# Shaping a minibinder against an LprI-like domain

How does a small helical protein grip a surface that is part grease, part charge and part bare backbone? This site, on a lysozyme inhibitor LprI-like N-terminal domain-containing protein from Rhodobacterales, mixed methionines and aromatic rings with acidic side chains and a glycine-rich loop. Burying the first kind of surface is generally favorable, while covering the others can cost them their hydrogen bonds to water.

Target sequence: MIRYAFLALTLAGPAAAQDLAFSPEATETCLARDGADCIGRSADACMEETSGGSSTPVMGACFEKELSWWDDRLNTVYGKAMEAAKTADAAEGERPLTEQKALREMQRAWIAFRDAKCDWETVQWGGGTGAGPARLACLMQETGAQTRVLERRLEAR

Starting binder, 66 residues: MSEEIRRKVEELEERMKGMNPLQVMRLYFRFKKLLQREEDSPDGDEEKIEEYQALISAIHRYFRNQ

Predicted structure:
């Protein structure tokens, strides 16, 4: 029986692609202080701290990591906002436009708007090298902004 | 576009000649963030908005001419 741990498949992986120095801490700390310009701070730190962070693939990967973090956060707050809407609608009685319906329709329209806006941003590059990272940064910014809109509205209830 | 904004665009274009493309991309993201802040402000400065849009356009031209 071979005792060694499959040296060809050590799972150490390519250092640059699998060793992104991403942490949401810079964004979380900024949000905890009710700071301005919090969106993108973790992606920026990722690019500063990752080997090869000035390269196009690393820039895109760092933006995608923070985008994914905001997307998870958005899904969480949307679920909480929907539960609050259900409670409020139950208290209001029947009406043509419920809070649940309005919230759902707003979020669907927002997804369409975000995608169209970021497509429009991307075409400004005319096929240039920065188009990929620029698209991901646009999605990150828009998704973070919408997340904060919903969070602030939920907090104000 | 004001004469002051035109001067700033020309100064940026000259500075970008000495920058690598990734440094120019970092400037792009900085100007996008500044533009977003002004656009989101209830009392946002229209002249700053025009300035940031012009600087962003200069960066797009830089990459289109590569």
């Amino acid at each position: 029986m071979i005792r060694y741990a499959f040296l060809a498949l050590t799972l150490a992986g390519p250092a640059a692609a699998q060793d992104l120095a991403f942490s949401p801490e810079a964004t979380e700390t900024c949000l905890a202080r009710d700071g301005a310009d919090c969106i993108g701070r973790s992606a920026d730190a990722c690019m500063e701290e990752t080997s090869g962070g000035s390269s196009t693939p690393v820039m895109g990967a760092c933006f995608e990591k923070e985008l994914s973090w905001w997307d998870d956060r958005l899904n969480t707050v949307y679920g909480k906002a929907m539960e609050a809407a259900k409670t409020a609608d139950a208290a209001e009685g029947e009406r043509p436009l419920t809070e649940q319906k309005a919230l759902r329709e707003m979020q669907r329209a927002w997804i369409a708007f975000r995608d169209a806006k970021c497509d429009w941003e991307t075409v400004q590059w005319g096929g240039g090298t920065g188009a990929g990272p620029a698209r991901l940064a646009c999605l990150m910014q828009e998704t973070g902004a919408q997340t904060r809109v919903l969070e602030r509205r939920l907090e104000a209830r | 576009m004001s004469e002051e904004i035109r001067r700033k665009v020309e100064e940026l274009e000259e500075r970008m000649k000495g920058m690598n493309p990734l440094q120019v991309m970092r400037l792009y993201f900085r100007f996008k963030k500044l533009l977003q802040r002004e656009e989101d402000s209830p009392d946002g400065d229209e002249e700053k908005i025009e300035e940031y849009q012009a600087l962003i356009s200069a960066i797009h031209r830089y990459f289109r001419n590569q």

All structures and binding effects here were predicted by computation, not measured in a laboratory. Each design was made from, and compared with, the best one so far, called the parent.

## M25F

Met25, on the binder's second helix, rested against the target's Met59. With phenylalanine there, predicted affinity rose sharply. The ring kept that contact and reached the target's Phe63, Trp125, Pro133 and Ala134, probably filling a hydrophobic pocket that methionine had left partly empty. Elsewhere, binder Arg26 gained a salt bridge to target Asp44. This design became the parent.

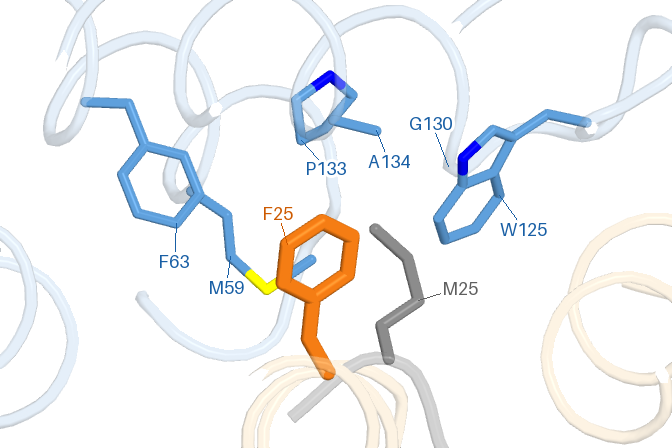
M25F, with the old side chain in gray, the new one in orange, and target residues including Met59, Phe63 and Trp125 in blue. Dashes in these pictures mark polar contacts in a single prediction; the discussion ignores those that don't recur across predictions.

## F25L

Leucine next replaced binder Phe25, the ring nestled among those same target residues. Predicted binding was much weaker. Leu25 touched the target's Met59, Trp125 and Gly130 but missed its Phe63, Pro133 and Ala134, and the binder settled into a different position. Hydrophobicity alone was apparently insufficient without the ring's size and flat shape.

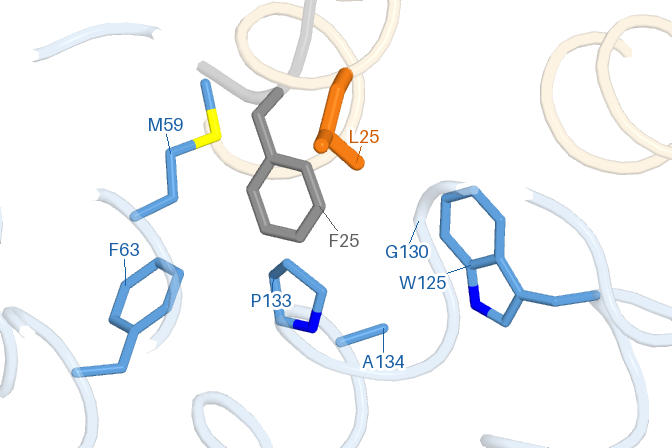
F25L beside target Met59, Phe63, Trp125, Pro133 and Ala134.

## L22M

Binder Leu22, also on the second helix, lay against the target's Met47, Ser54 and Met59. The methionine version ranked worse. It touched the same residues, so the contacts offered no explanation, though a more flexible side chain may cost more to hold still.

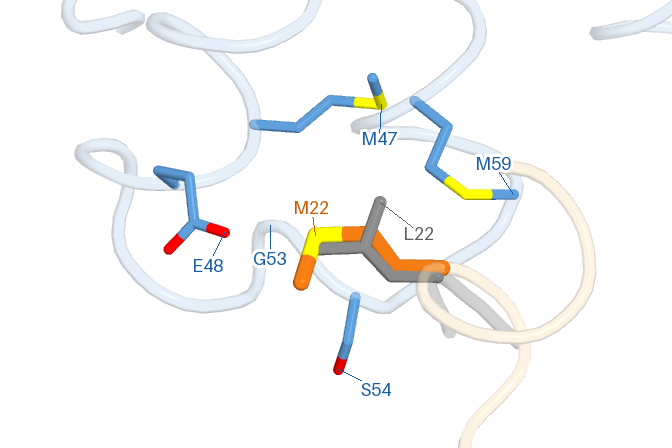
L22M with target Met47, Ser54 and Met59.

## L22Y+F29L+F63R

This design changed binder Leu22 along with Phe29, which touched the target's Phe63 and Ala137. It also changed the binder's own Phe63, on the third helix, which met target Thr56, Trp125 and Gly130 and hydrogen-bonded through its backbone to Thr129.

The result was a far poorer predicted binder. Tyr22 added a hydrogen bond to target Glu48, while Leu29 lost Ala137. Arg63 retained target Trp125 and a hydrogen bond to Thr129 but lost Thr56 and Gly130. Trading a packed ring for a charge may have hurt, but no single mutation could be blamed.

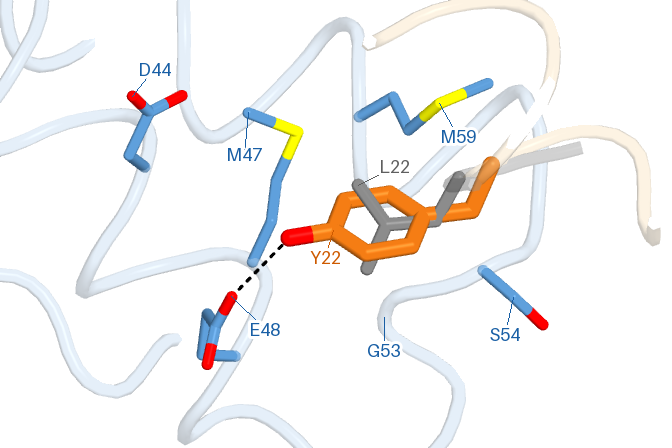
L22Y with target Met47, Glu48, Ser54 and Met59.

## Q66V

Gln66, the binder's last residue, only grazed target Thr129. Valine left predicted affinity about the same. It made no lasting contact, suggesting that this tail contributed little, and the parent stayed.

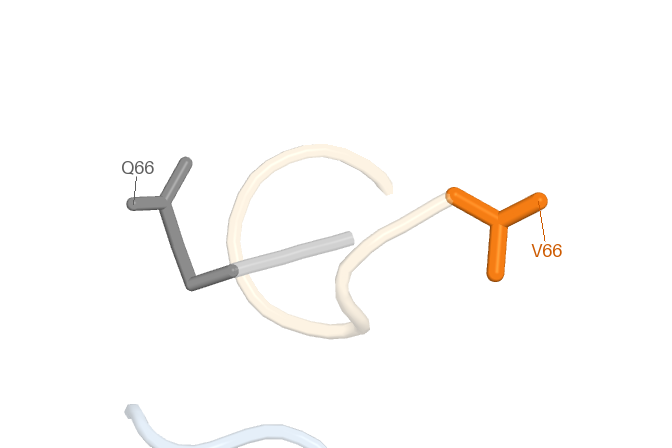
Q66V, with the old binder laid onto the new pose and no target residue close enough to draw.

## R64L

Arg64, on the binder's third helix, hydrogen-bonded to the backbone of target Gln124 and Trp125. Swapping it for leucine strengthened predicted binding. Leu64 gave up those bonds and leaned on target Gly128. Glycine leaves the backbone open to close packing, which may have been worth more than hydrogen bonds that compete with water. R64L was carried forward.

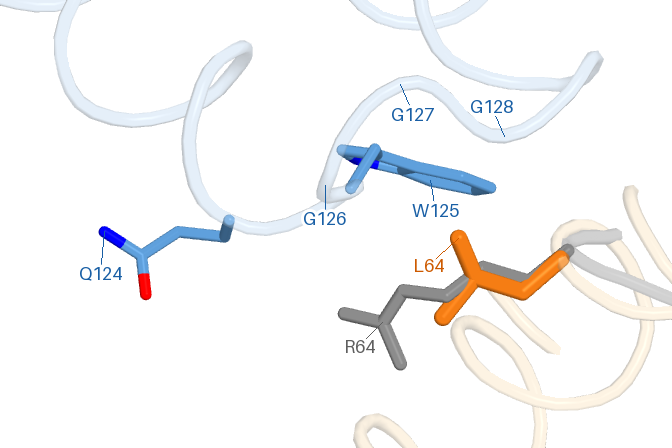
R64L beside the target stretch from Gln124 to Gly128.

## I59V

Binder Ile59, on the third helix, brushed target Trp125. The valine design ranked about level with the parent. Val59 did pack against the tryptophan, but either branched side chain seemed adequate, and isoleucine stayed.

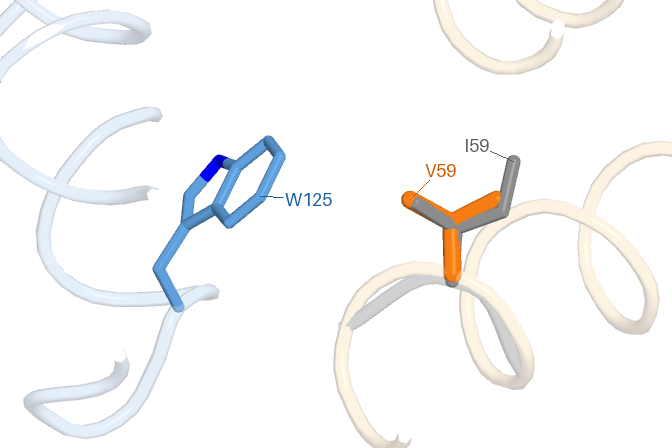
I59V next to target Trp125.

## S57A

Ser57, on the same binder helix, had no regular partner on the target. Predicted binding was essentially unchanged with alanine, which made no lasting contact either. Alanine generally favors helices, but no benefit showed, and it was not kept.

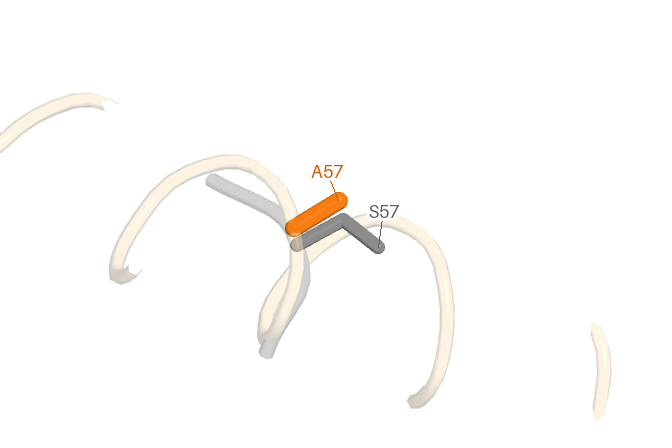
S57A, with no target residue close enough to draw.

## P42A

Pro42 sat in a binder loop, clear of the target. Replacing it with alanine made little difference to predicted affinity. Ala42 also stayed out of the interface, and the parent kept its proline.

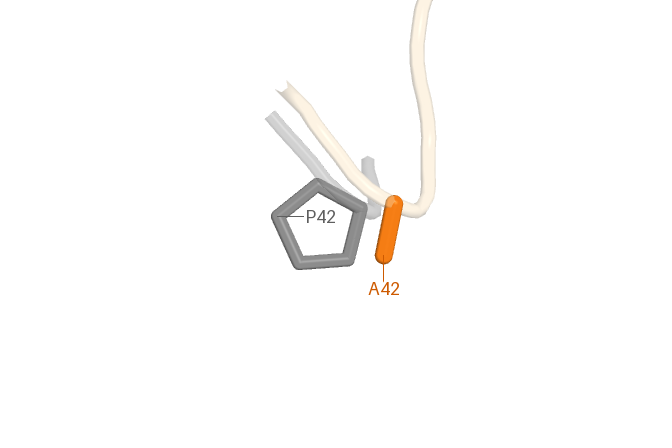
P42A, with no target residue near enough to show.

## F29L+E46Q+H60R

Binder Phe29 touched the target's Phe63 and Ala137, while Glu46 had no stable contact. Binder His60, on the third helix, lay against target Gln124 and Trp125 and hydrogen-bonded to the Gln124 backbone.

Changing them together gave a better predicted binder, which became the parent. Leu29 held only the target's Phe63, and Gln46 remained uninvolved. Arg60 lost the backbone bond but kept the packing and formed a salt bridge with target Glu121. That bridge was a plausible source of the gain, although H60R was never tested alone.

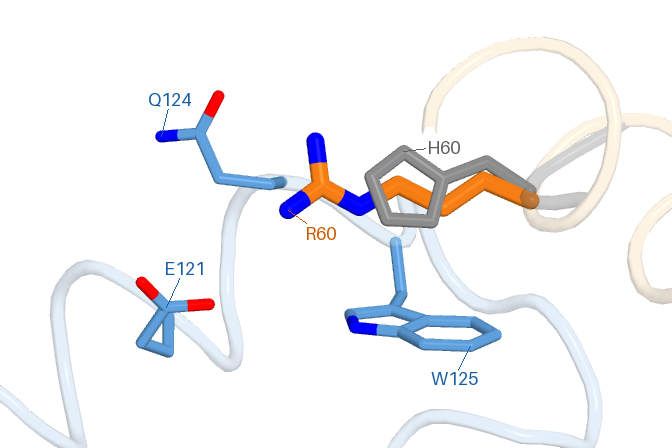
H60R with target Glu121, Gln124 and Trp125.

## P21L+F25A+R26N

On the binder's second helix, Pro21 skimmed target Ser54, Thr56 and Met59, Phe25 filled the hydrophobic pocket, and Arg26 paired with target Asp44 and Glu48. With all three replaced, predicted affinity fell steeply. The binder could not be placed reliably, so its new contacts were unknown. Losing the ring was a likely contributor, given F25L, but the other mutations could have mattered too.

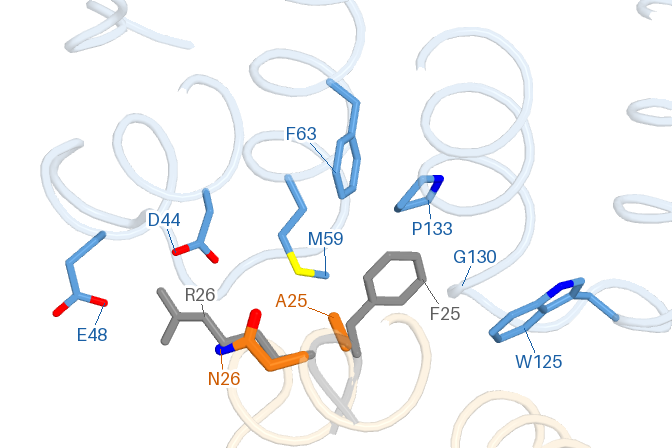
F25A and R26N laid onto the earlier design's pose, near target Asp44, Glu48, Met59, Phe63 and Trp125.

## R60S

Binder Arg60 formed a salt bridge with target Glu121 while lying along Gln124 and Trp125. Serine in its place weakened predicted binding. Short and neutral, Ser60 made only glancing contact with Trp125. Arginine's charge, its long packing surface or both probably accounted for the difference.

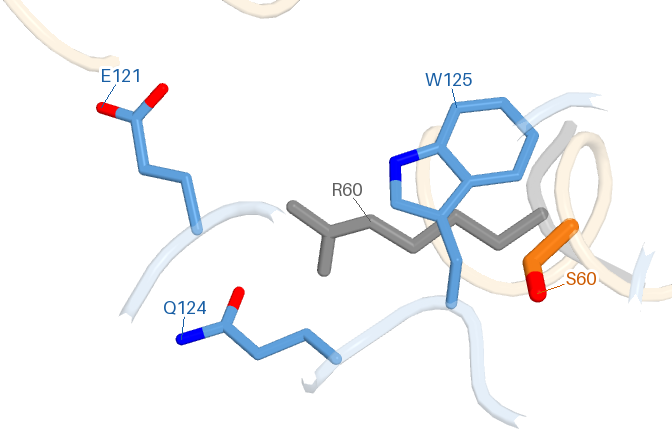
R60S with target Glu121, Gln124 and Trp125.

## K32E

Lys32, on the binder's second helix, also paired with target Glu121. After its charge was reversed, the design ranked about the same. Glu32 sat near the like-charged Glu121, and binder Arg60 gained a hydrogen bond to target Gln124. Perhaps the nearby arginine softened the repulsion, or the lysine's bridge had been worth little. Lysine was retained.

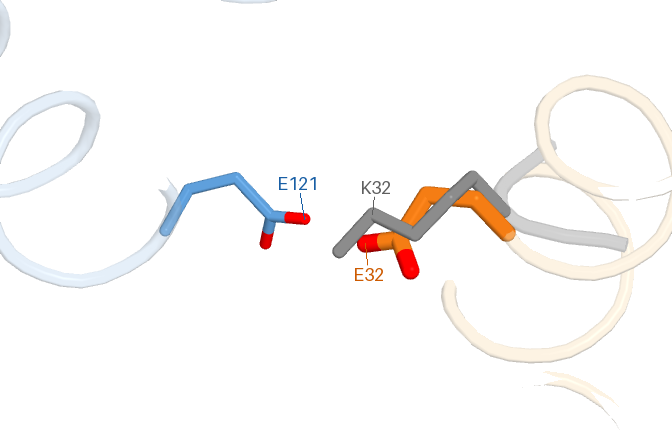
K32E near target Glu121.

## F63P

The binder's Phe63 nestled against target Thr56, Trp125, Thr129 and Gly130, with backbone hydrogen bonding to Thr129. Predicted affinity fell with proline. Pro63 had no lasting hold on the target, and neighboring Leu64 moved from target Gly128 to Thr56. Proline lacks both the aromatic ring and a backbone NH, and it may also have distorted the helix end.

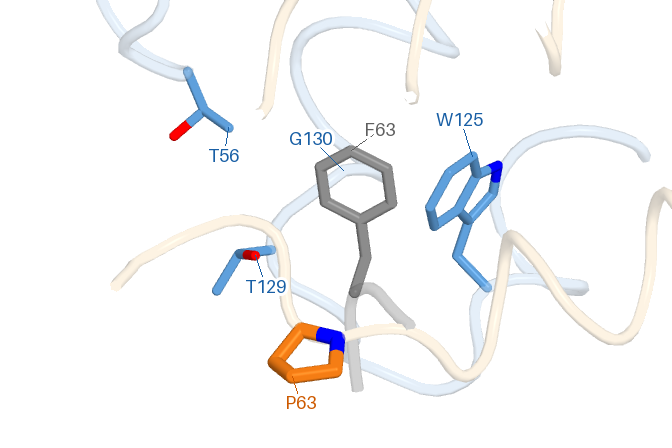
F63P with target Thr56, Trp125, Thr129 and Gly130.

## N20Q+R60E+F63Y

Binder Asn20, in a loop, touched target Ser54. Arg60 engaged target Glu121, Gln124 and Trp125, and the binder's Phe63 sat against the glycine-rich loop. The triple mutant ranked far worse, and no trustworthy binding arrangement emerged. Glu60 could have repelled target Glu121, and the hydroxyl of Tyr63 might have been hard to accommodate, but these effects could not be separated.

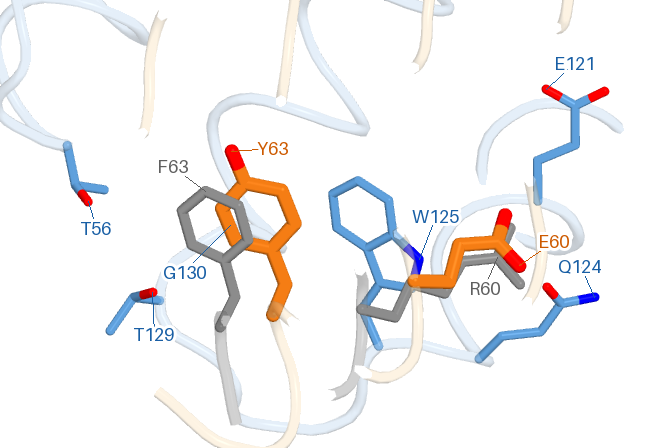
F63Y and R60E with target Thr56, Glu121, Gln124, Trp125, Thr129 and Gly130.

## R26T

Binder Arg26 reached from the second helix to form salt bridges with target Asp44 and Glu48. The threonine design was a poorer predicted binder. Thr26 found no regular partner, presumably because it had neither the length nor the charge to engage this acidic patch.

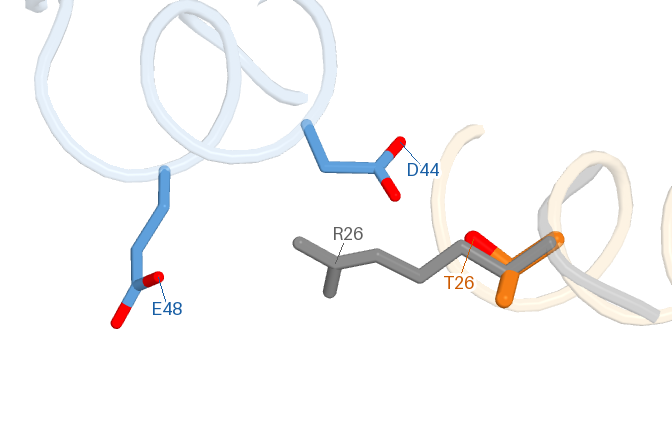
R26T with target Asp44 and Glu48.

## The final design

The best design carried M25F+F29L+E46Q+H60R+R64L. Its predicted binding was far stronger than the starting binder's, and its interface was modelled with confidence.

Final sequence: MSEEIRRKVEELEERMKGMNPLQVFRLYLRFKKLLQREEDSPDGDQEKIEEYQALISAIRRYFLNQ

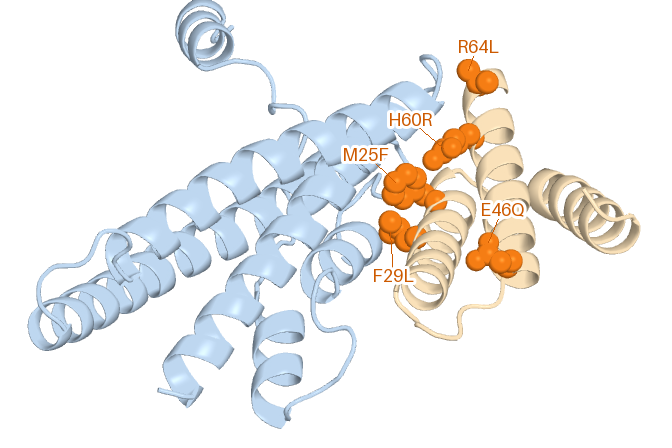
The final complex, with the target in pale blue, the binder in pale orange and the side chains that differ from the start as orange spheres.

## What this target wants from a binder

The predictions favored a hydrophobic center with positive charges around it. At binder position 25, phenylalanine clearly outdid methionine and leucine in the pocket formed by target Met59, Phe63, Trp125, Pro133 and Ala134. Leucine was preferred at 22, beside target Met47 and Met59, and was accepted at 29. Against the glycine-rich loop, the favored binder residues were Phe63 and Leu64.

Long, positive side chains suited binder position 26, facing target Asp44 and Glu48, and position 60, facing Glu121. Not every polar contact counted, since the salt bridge from binder Lys32 and the hydrogen bonds from Arg64 were dispensable. The substitutions tried at binder positions 42, 57, 59 and 66 changed little.

The predictions argued against shrinking the ring at binder position 25, putting proline at 63, or replacing Arg26 or Arg60 with short neutral side chains.